# Side-chain preferences of a minibinder against a DUF3622 domain-containing protein

A phenylalanine on a helix of the target gives this site an aromatic landmark, set beside β-strands and among many arginines and lysines. The target is a DUF3622 domain-containing protein from Pseudomonadota, and its designed partner is a helical minibinder of 80 residues. All structures described here are predicted, and all binding changes are computed from those structures rather than measured.

Target sequence: MSKTKKFSTQVLEDNGSWKAEIHRKVTAKTTTVSKAQDGFSTEQEAQDWAEAELQLFMKQLNERNKQRNQQRA

Starting binder sequence: SQEEKNAELMKMFRAKAAEAERLATSPEARAEIKMLKSMAILVVTSAALSKKTKAKLLEELIWQLELIIANEEEAREANQ

Predicted complex (target, then binder):
Amino acid sequence: MSKTKKFSTQVLEDNGSWKAEIHRKVTAKTTTVSKAQDGFSTEQEAQDWAEAELQLFMKQLNERNKQRNQQRA
Amino acid sequence: SQEEKNAELMKMFRAKAAEAERLATSPEARAEIKMLKSMAILVVTSAALSKKTKAKLLEELIWQLELIIANEEEAREANQ
Repeated sequence: MSKTKKFSTQVLEDNGSWKAEIHRKVTAKTTTVSKAQDGFSTEQEAQDWAEAELQLFMKQLNERNKQRNQQRA
Repeated sequence: SQEEKNAELMKMFRAKAAEAERLATSPEARAEIKMLKSMAILVVTSAALSKKTKAKLLEELIWQLELIIANEEEAREANQ
């Protein structure tokens, strides 16, 4: 089961600054932007933010799954 | 403008909340979504919060909806 394939990161240059986006796949053809941040000075900063933020999200999802299982006795 | 960004964030929030409601299979999930919707209203109507703070909080609420959606989708896959 591949939760990370449902989410992806993208970095975009916009006139000398960088924007990072986290995308969620809604259907085979469509995605939505789940989170975005702009104003990064470099591509690397934007990419590092996106990767770190997605990693945190996946950790929180795992914690929520544990809490749900514990709440259901 | 910041006002335009915040209006778009609220629109995104409403869309995500509707998606989460369609996927919710438990009363606990439905209650959480309702709480997040109430919090979003409190955020956007606050006189004490700056427009930038409202945007940041709305982004966090959208993020929490994404967690609910992912959790419900995973639960549905486990039942198949």

Each mutant is built on the best design so far and compared with it. All changes are in the binder.

## 1. Glu72Leu/Glu74Asp

With Glu72Leu/Glu74Asp in helix 3, modelled binding rises. The starting design has no reliable placement on the target, whereas this mutant does. Asp74 lies against target Lys3 and Asn65, forming a salt bridge with the first and a hydrogen bond with the second, while Leu72 finds no lasting partner. The contacts point to Asp74, although the pair cannot be separated here. Both changes are carried forward.

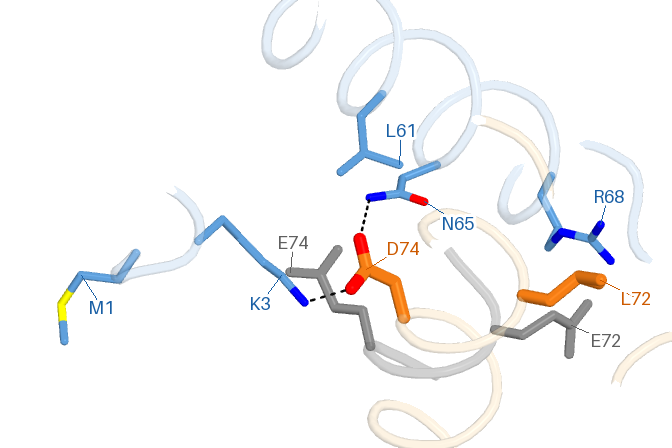
Glu72Leu/Glu74Asp, with old side chains in gray, new ones in orange, and target residues, including Lys3, Asn65 and Arg68, in blue. These views use one predicted model apiece and draw its polar contacts as dashes; the description keeps to bonds found in a majority of the models.

## 2. Leu72Ile

For Leu72Ile, binding is expected to match that of the best design so far. Neither isomer engages the target consistently, so moving the side-chain branch probably matters little. Binder Trp63 gains contact with target Glu53, and binder Gln64 a hydrogen bond to target Arg64, without net benefit. Leucine stays.

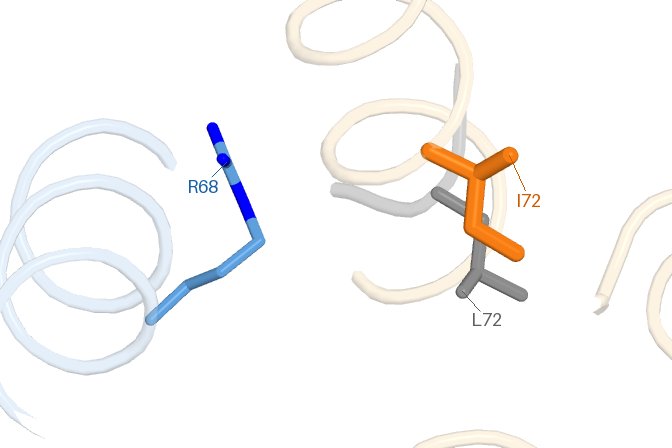
Leu72Ile, shown with target Arg68.

## 3. Lys5Tyr

Helix 1 is changed by Lys5Tyr, with no net effect predicted on binding. Neither the lysine nor the tyrosine holds a contact with the target in this design, which may explain why a charge can be traded for an aromatic ring. The change is not kept.

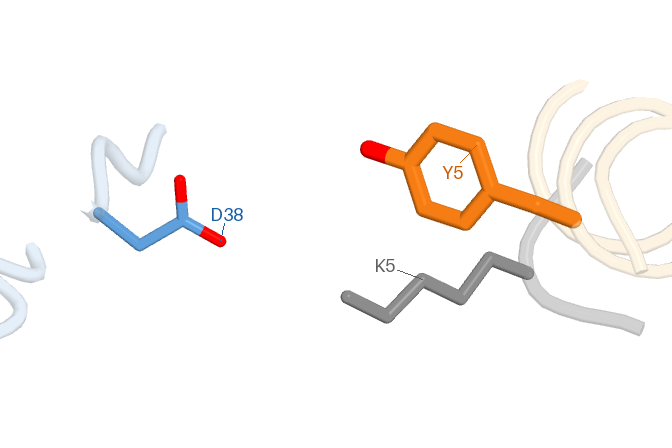
Lys5Tyr, shown with target Asp38.

## 4. Lys5Ile

The prediction for Lys5Ile is essentially unchanged binding. Isoleucine also lacks a stable partner, suggesting that a hydrophobic group here, whether aliphatic or aromatic, has no target surface to cover. Lys5 is retained.

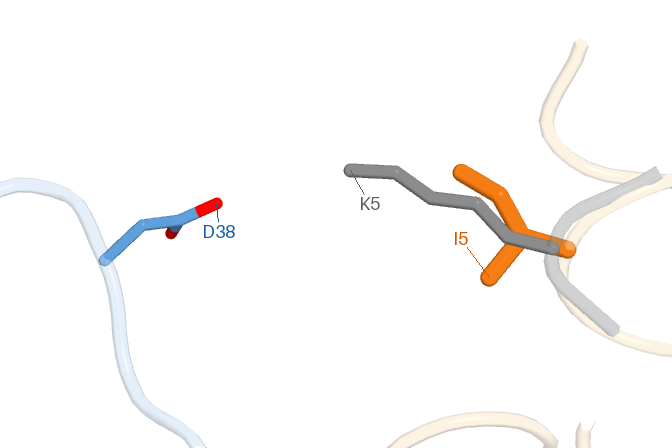
Lys5Ile, shown with target Asp38.

## 5. Trp63His/Leu72Gln

The modelled reading of Trp63His/Leu72Gln, both in helix 3, is a large loss of affinity. Trp63 rests on target Ile22, Ser34, Lys35 and Phe57, spanning strands and helix, and the mutant can no longer be placed reliably. The smaller, more polar histidine probably cannot cover this surface. Leu72 has no persistent contact to lose, though an effect of glutamine is not excluded. Neither change is kept.

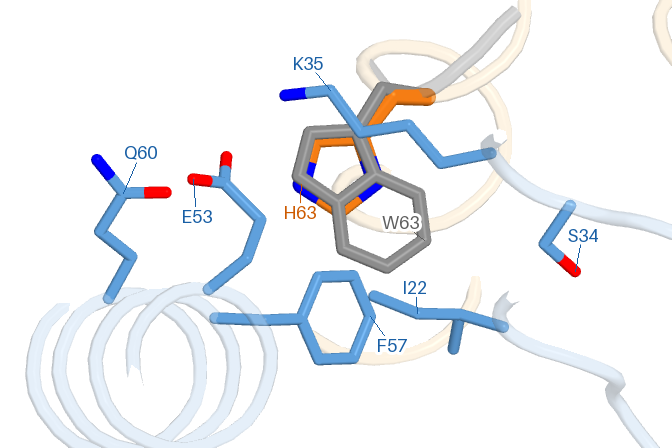
Trp63His laid onto the earlier design's pose, with target Ile22, Ser34, Lys35 and Phe57.

## 6. Glu59Asn

When Glu59Asn is introduced into helix 3, computed binding rises sharply. The glutamate only grazes target Ala36, and the asparagine makes no consistent contact. Elsewhere, binder Lys16 gains a hydrogen bond to the backbone of target Val33, while binder Trp63 loses contact with target Ile22. These small shifts do not explain so large a gain. The mutant becomes the best design so far.

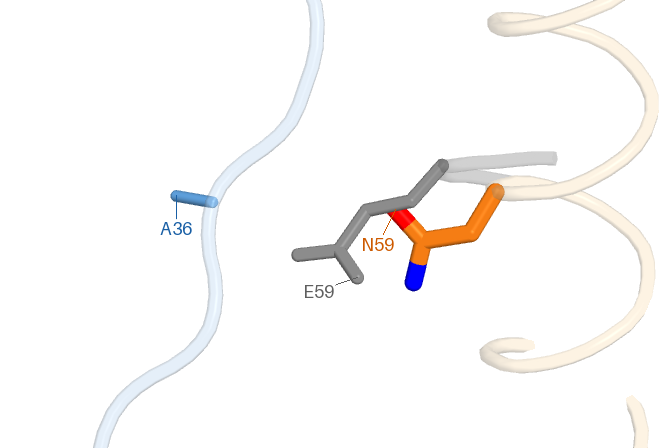
Glu59Asn, shown with target Ala36.

## 7. Glu19Leu/Glu32Tyr

The Glu19Leu/Glu32Tyr mutant is expected to bind far more weakly. Glu19 in helix 1 forms a salt bridge with target Arg24, and Glu32 in helix 2 another with target Arg64. With both replaced, no dependable binding mode emerges. Neutral side chains cannot balance these arginines, a plausible cause of the loss, although each change's share is unknown. Both glutamates stay.

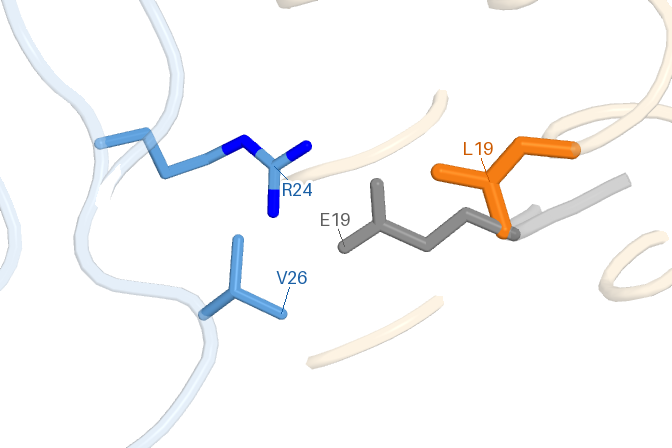
Glu19Leu, shown with target Arg24 and Val26.

## 8. Leu72Glu

Leu72Glu restores the starting residue, and the predicted consequence is enhanced binding. Where leucine has no regular partner, glutamate forms a salt bridge with target Arg68, so charge pairing is the likely benefit. Binder Lys5 also pairs with target Asp38, and binder Trp63 regains target Ile22 and hydrogen-bonds to target Glu53. The result suggests that the first mutant owes its gain to Asp74, although the background now differs. Glu72 is carried forward.

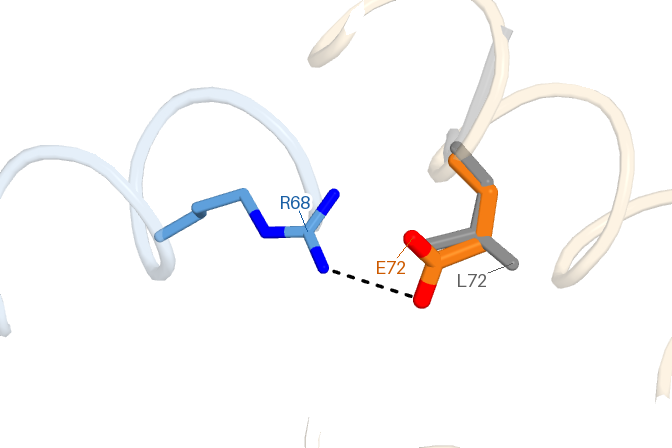
Leu72Glu, shown with target Arg68.

## 9. Glu66Lys

For Glu66Lys in helix 3, the computed verdict is a large loss of binding. Glu66 lies against target Arg24, Ser34 and Phe57, with a salt bridge to the arginine and a hydrogen bond to the serine. The lysine mutant yields no trustworthy complex, presumably because it removes a hydrogen-bond acceptor and sets a positive charge against the arginine. It is discarded.

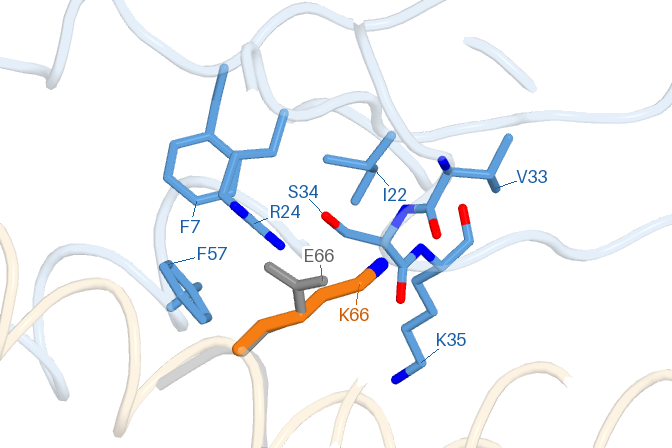
Glu66Lys laid onto the earlier design's pose, with target Arg24, Ser34 and Phe57.

## 10. Trp63Ala/Asn71Ser

Trp63Ala/Asn71Ser probably costs a great deal of affinity, as modelled. Alanine removes the indole that covers target Ile22, Ser34, Lys35, Glu53 and Phe57. Farther along helix 3, serine shortens Asn71, which touches target Arg64 and hydrogen-bonds to target Asn65 and, through backbone, Arg68. The mutant's position on the target is uncertain, and either change could be responsible. Neither is adopted.

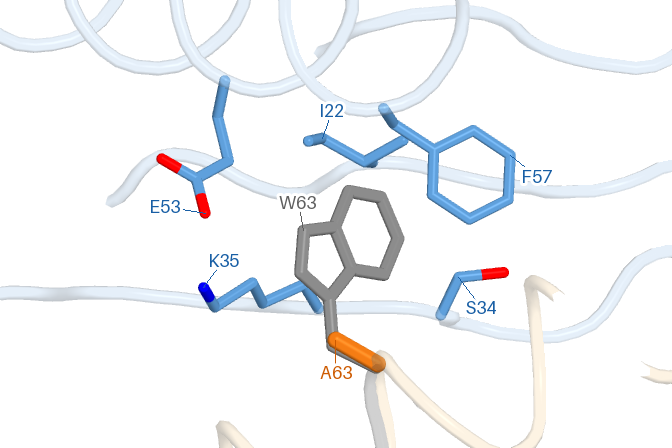
Trp63Ala laid onto the earlier design's pose, with target Ile22, Ser34, Lys35, Glu53 and Phe57.

## 11. Glu66Asp/Asp74Ser

With Glu66Asp/Asp74Ser, modelled binding drops steeply. Asp66 keeps the salt bridge to target Arg24 and the hydrogen bond to target Ser34, but no longer packs against the arginine. Ser74 merely brushes target Asn65, to which Asp74 is hydrogen-bonded. Binder Trp63 shifts from target Ser34 toward Leu56 and Gln60, and binder Glu77 loses its salt bridge with target Lys6. Shortening both side chains may loosen helix 3 at two points. The pair is set aside.

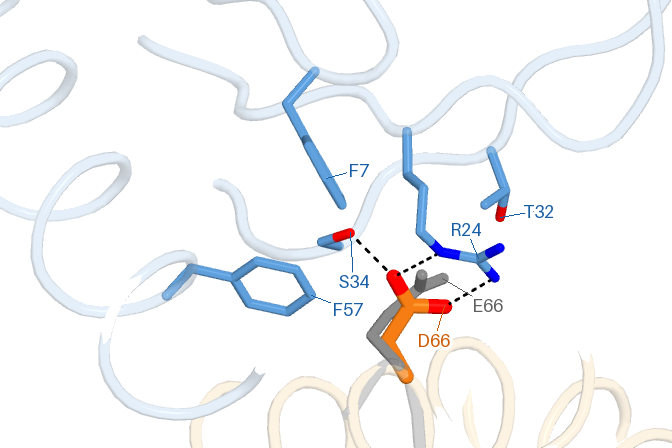
Glu66Asp in the double mutant, with target Arg24, Ser34 and Phe57.

## 12. Glu66Asp

For Glu66Asp alone, binding is expected to be far weaker, so this change suffices for a large loss. Aspartate retains glutamate's contacts with target Arg24, Ser34 and Phe57. However, binder Glu19 loses its salt bridge to that arginine, and binder Trp63 gives up target Ile22 and its hydrogen bond to Glu53 while gaining Leu56. One inference is that reaching the same partners with one methylene fewer displaces the surrounding interface. Glu66 stays.

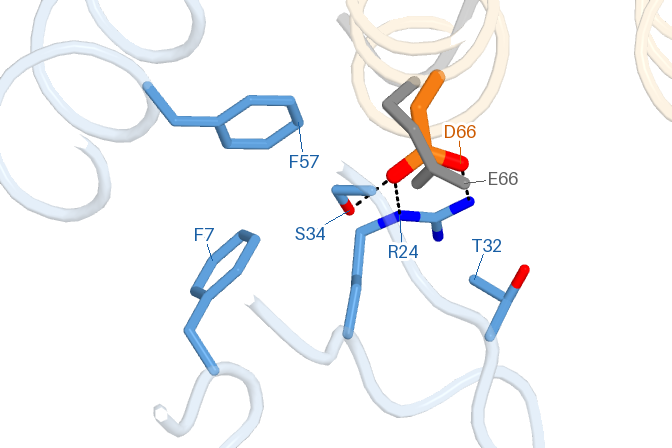
Glu66Asp alone, with target Arg24, Ser34 and Phe57.

## 13. Ile68Trp

Helix 3 is changed by Ile68Trp, and severe impairment of binding is predicted. Both side chains only skim target Arg64, so direct contacts offer no explanation. Binder Trp63, however, leaves target Ile22 and Ser34 for Leu56 and Gln60, losing its hydrogen bond to Glu53. The added bulk may act indirectly, by altering how the helix sits. Isoleucine is retained.

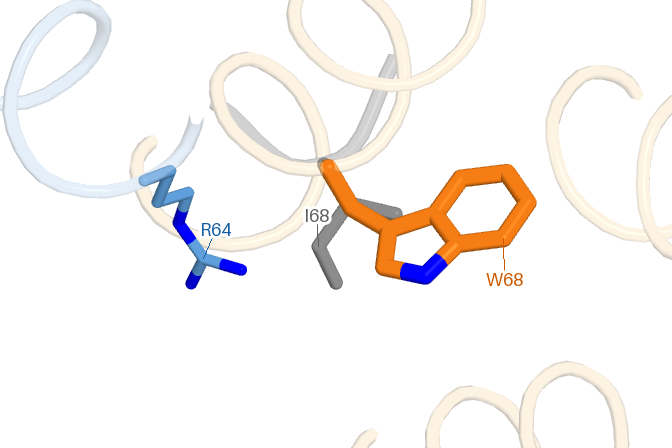
Ile68Trp, shown with target Arg64.

## 14. Ala70Ile

The prediction for Ala70Ile, also in helix 3, is a large loss of binding. Alanine's methyl group fits against target Phe57 and Leu61. Isoleucine additionally reaches target Phe7 and Arg24, but binder Trp63 parts from target Glu53 and binder Lys16 loses its hydrogen bond to target Val33. Despite touching more residues, the branched side chain probably wedges the surfaces apart. Ala70 stays.

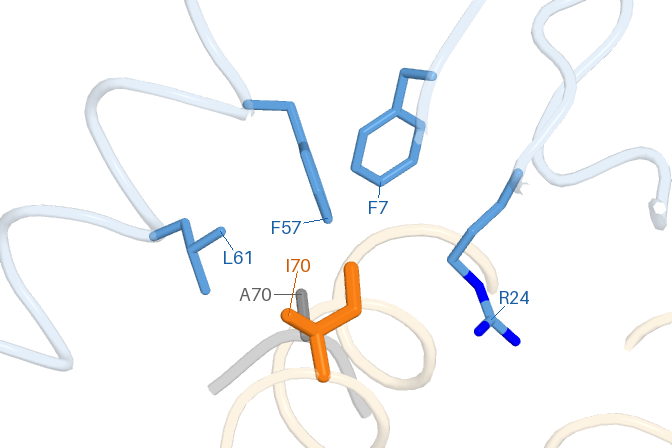
Ala70Ile, shown with target Phe7, Arg24, Phe57 and Leu61.

## 15. Trp63Ala

Taken alone, Trp63Ala reads as a large loss of predicted affinity. Without the indole's broad packing and its hydrogen bond to target Glu53, the binder has no well-defined placement. Removing the tryptophan is thus sufficient without Asn71Ser, which also supports, without proving, the interpretation of the histidine mutant. Trp63 is retained.

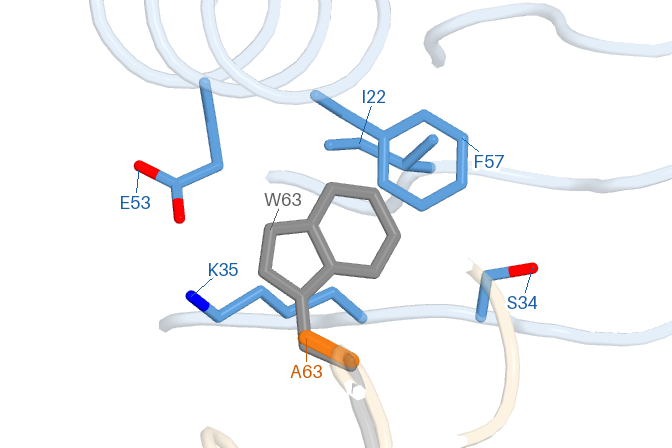
Trp63Ala alone, laid onto the earlier design's pose, with target Ile22, Ser34, Lys35, Glu53 and Phe57.

## 16. Lys16Asn/Glu66Asn

When Lys16Asn/Glu66Asn is introduced, computed binding falls sharply. Lys16 in helix 1 hydrogen-bonds to target Thr32 and the Val33 backbone, though it sits near the like charge of target Arg24. Asn16 exchanges these interactions for a hydrogen bond to that arginine. Asn66 hydrogen-bonds to target Arg24 and Ser34 but cannot form a salt bridge, and the bridge from binder Glu19 also disappears. Neutral amides seem poor substitutes for charge pairing here, although neither change is isolated. Both are dropped.

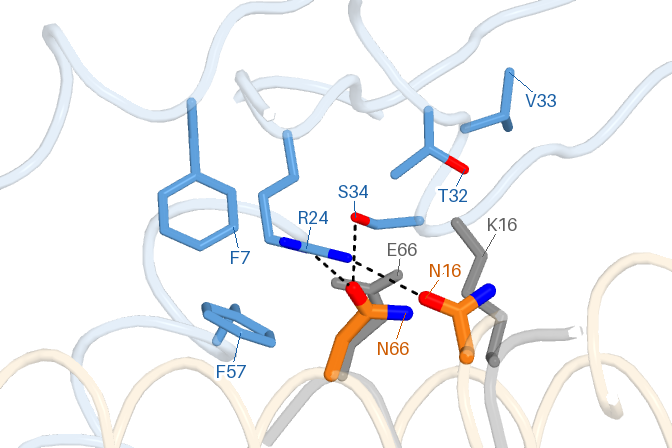
Lys16Asn/Glu66Asn, shown with target Arg24, Thr32, Val33, Ser34 and Phe57.

## The resulting design and the target's preferences

The best design overall is mutant 8, which differs from the start by Glu59Asn/Glu74Asp. Its interface is confidently modelled, and its predicted binding is far stronger than that of the start.

Final binder sequence: SQEEKNAELMKMFRAKAAEAERLATSPEARAEIKMLKSMAILVVTSAALSKKTKAKLLNELIWQLELIIANEEDAREANQ

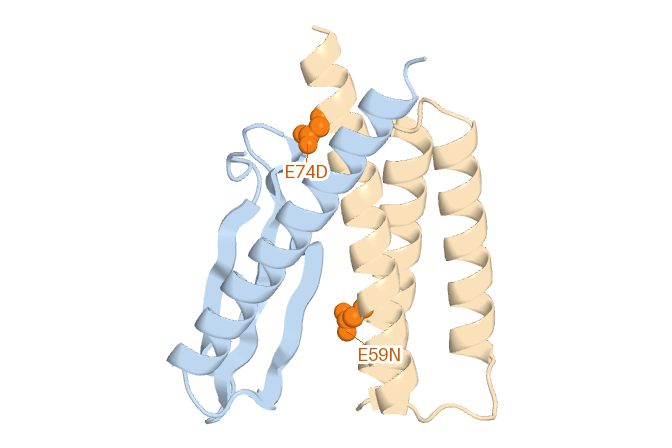
The final complex, with the target in pale blue, the binder in pale orange, and the side chains changed by Glu59Asn/Glu74Asp as orange spheres.

The predictions favor an interface carried by binder helix 3, with Trp63, Glu66, Leu67 and Ala70 gathered around target Phe57. Position 63 calls for a large aromatic ring, position 66 for both the charge and the length of glutamate, and position 70 for a small side chain.

Around this core, the predictions favor acidic binder residues facing the target's basic ones: Glu72 with Arg68 and, on joint evidence, Glu19 with Arg24 and Glu32 with Arg64. Binder Asn71 and Asp74 supply hydrogen bonds to target Asn65. Negative charge is not preferred everywhere, since asparagine far outranks glutamate at position 59, and position 5 accepts both replacements in the background tested.

The changes to avoid are removing the ring at 63, shortening or reversing the acid at 66, and adding bulk at 68 or 70. A replacement can keep or extend its own contacts and still lower predicted binding, so each is best judged across the whole interface.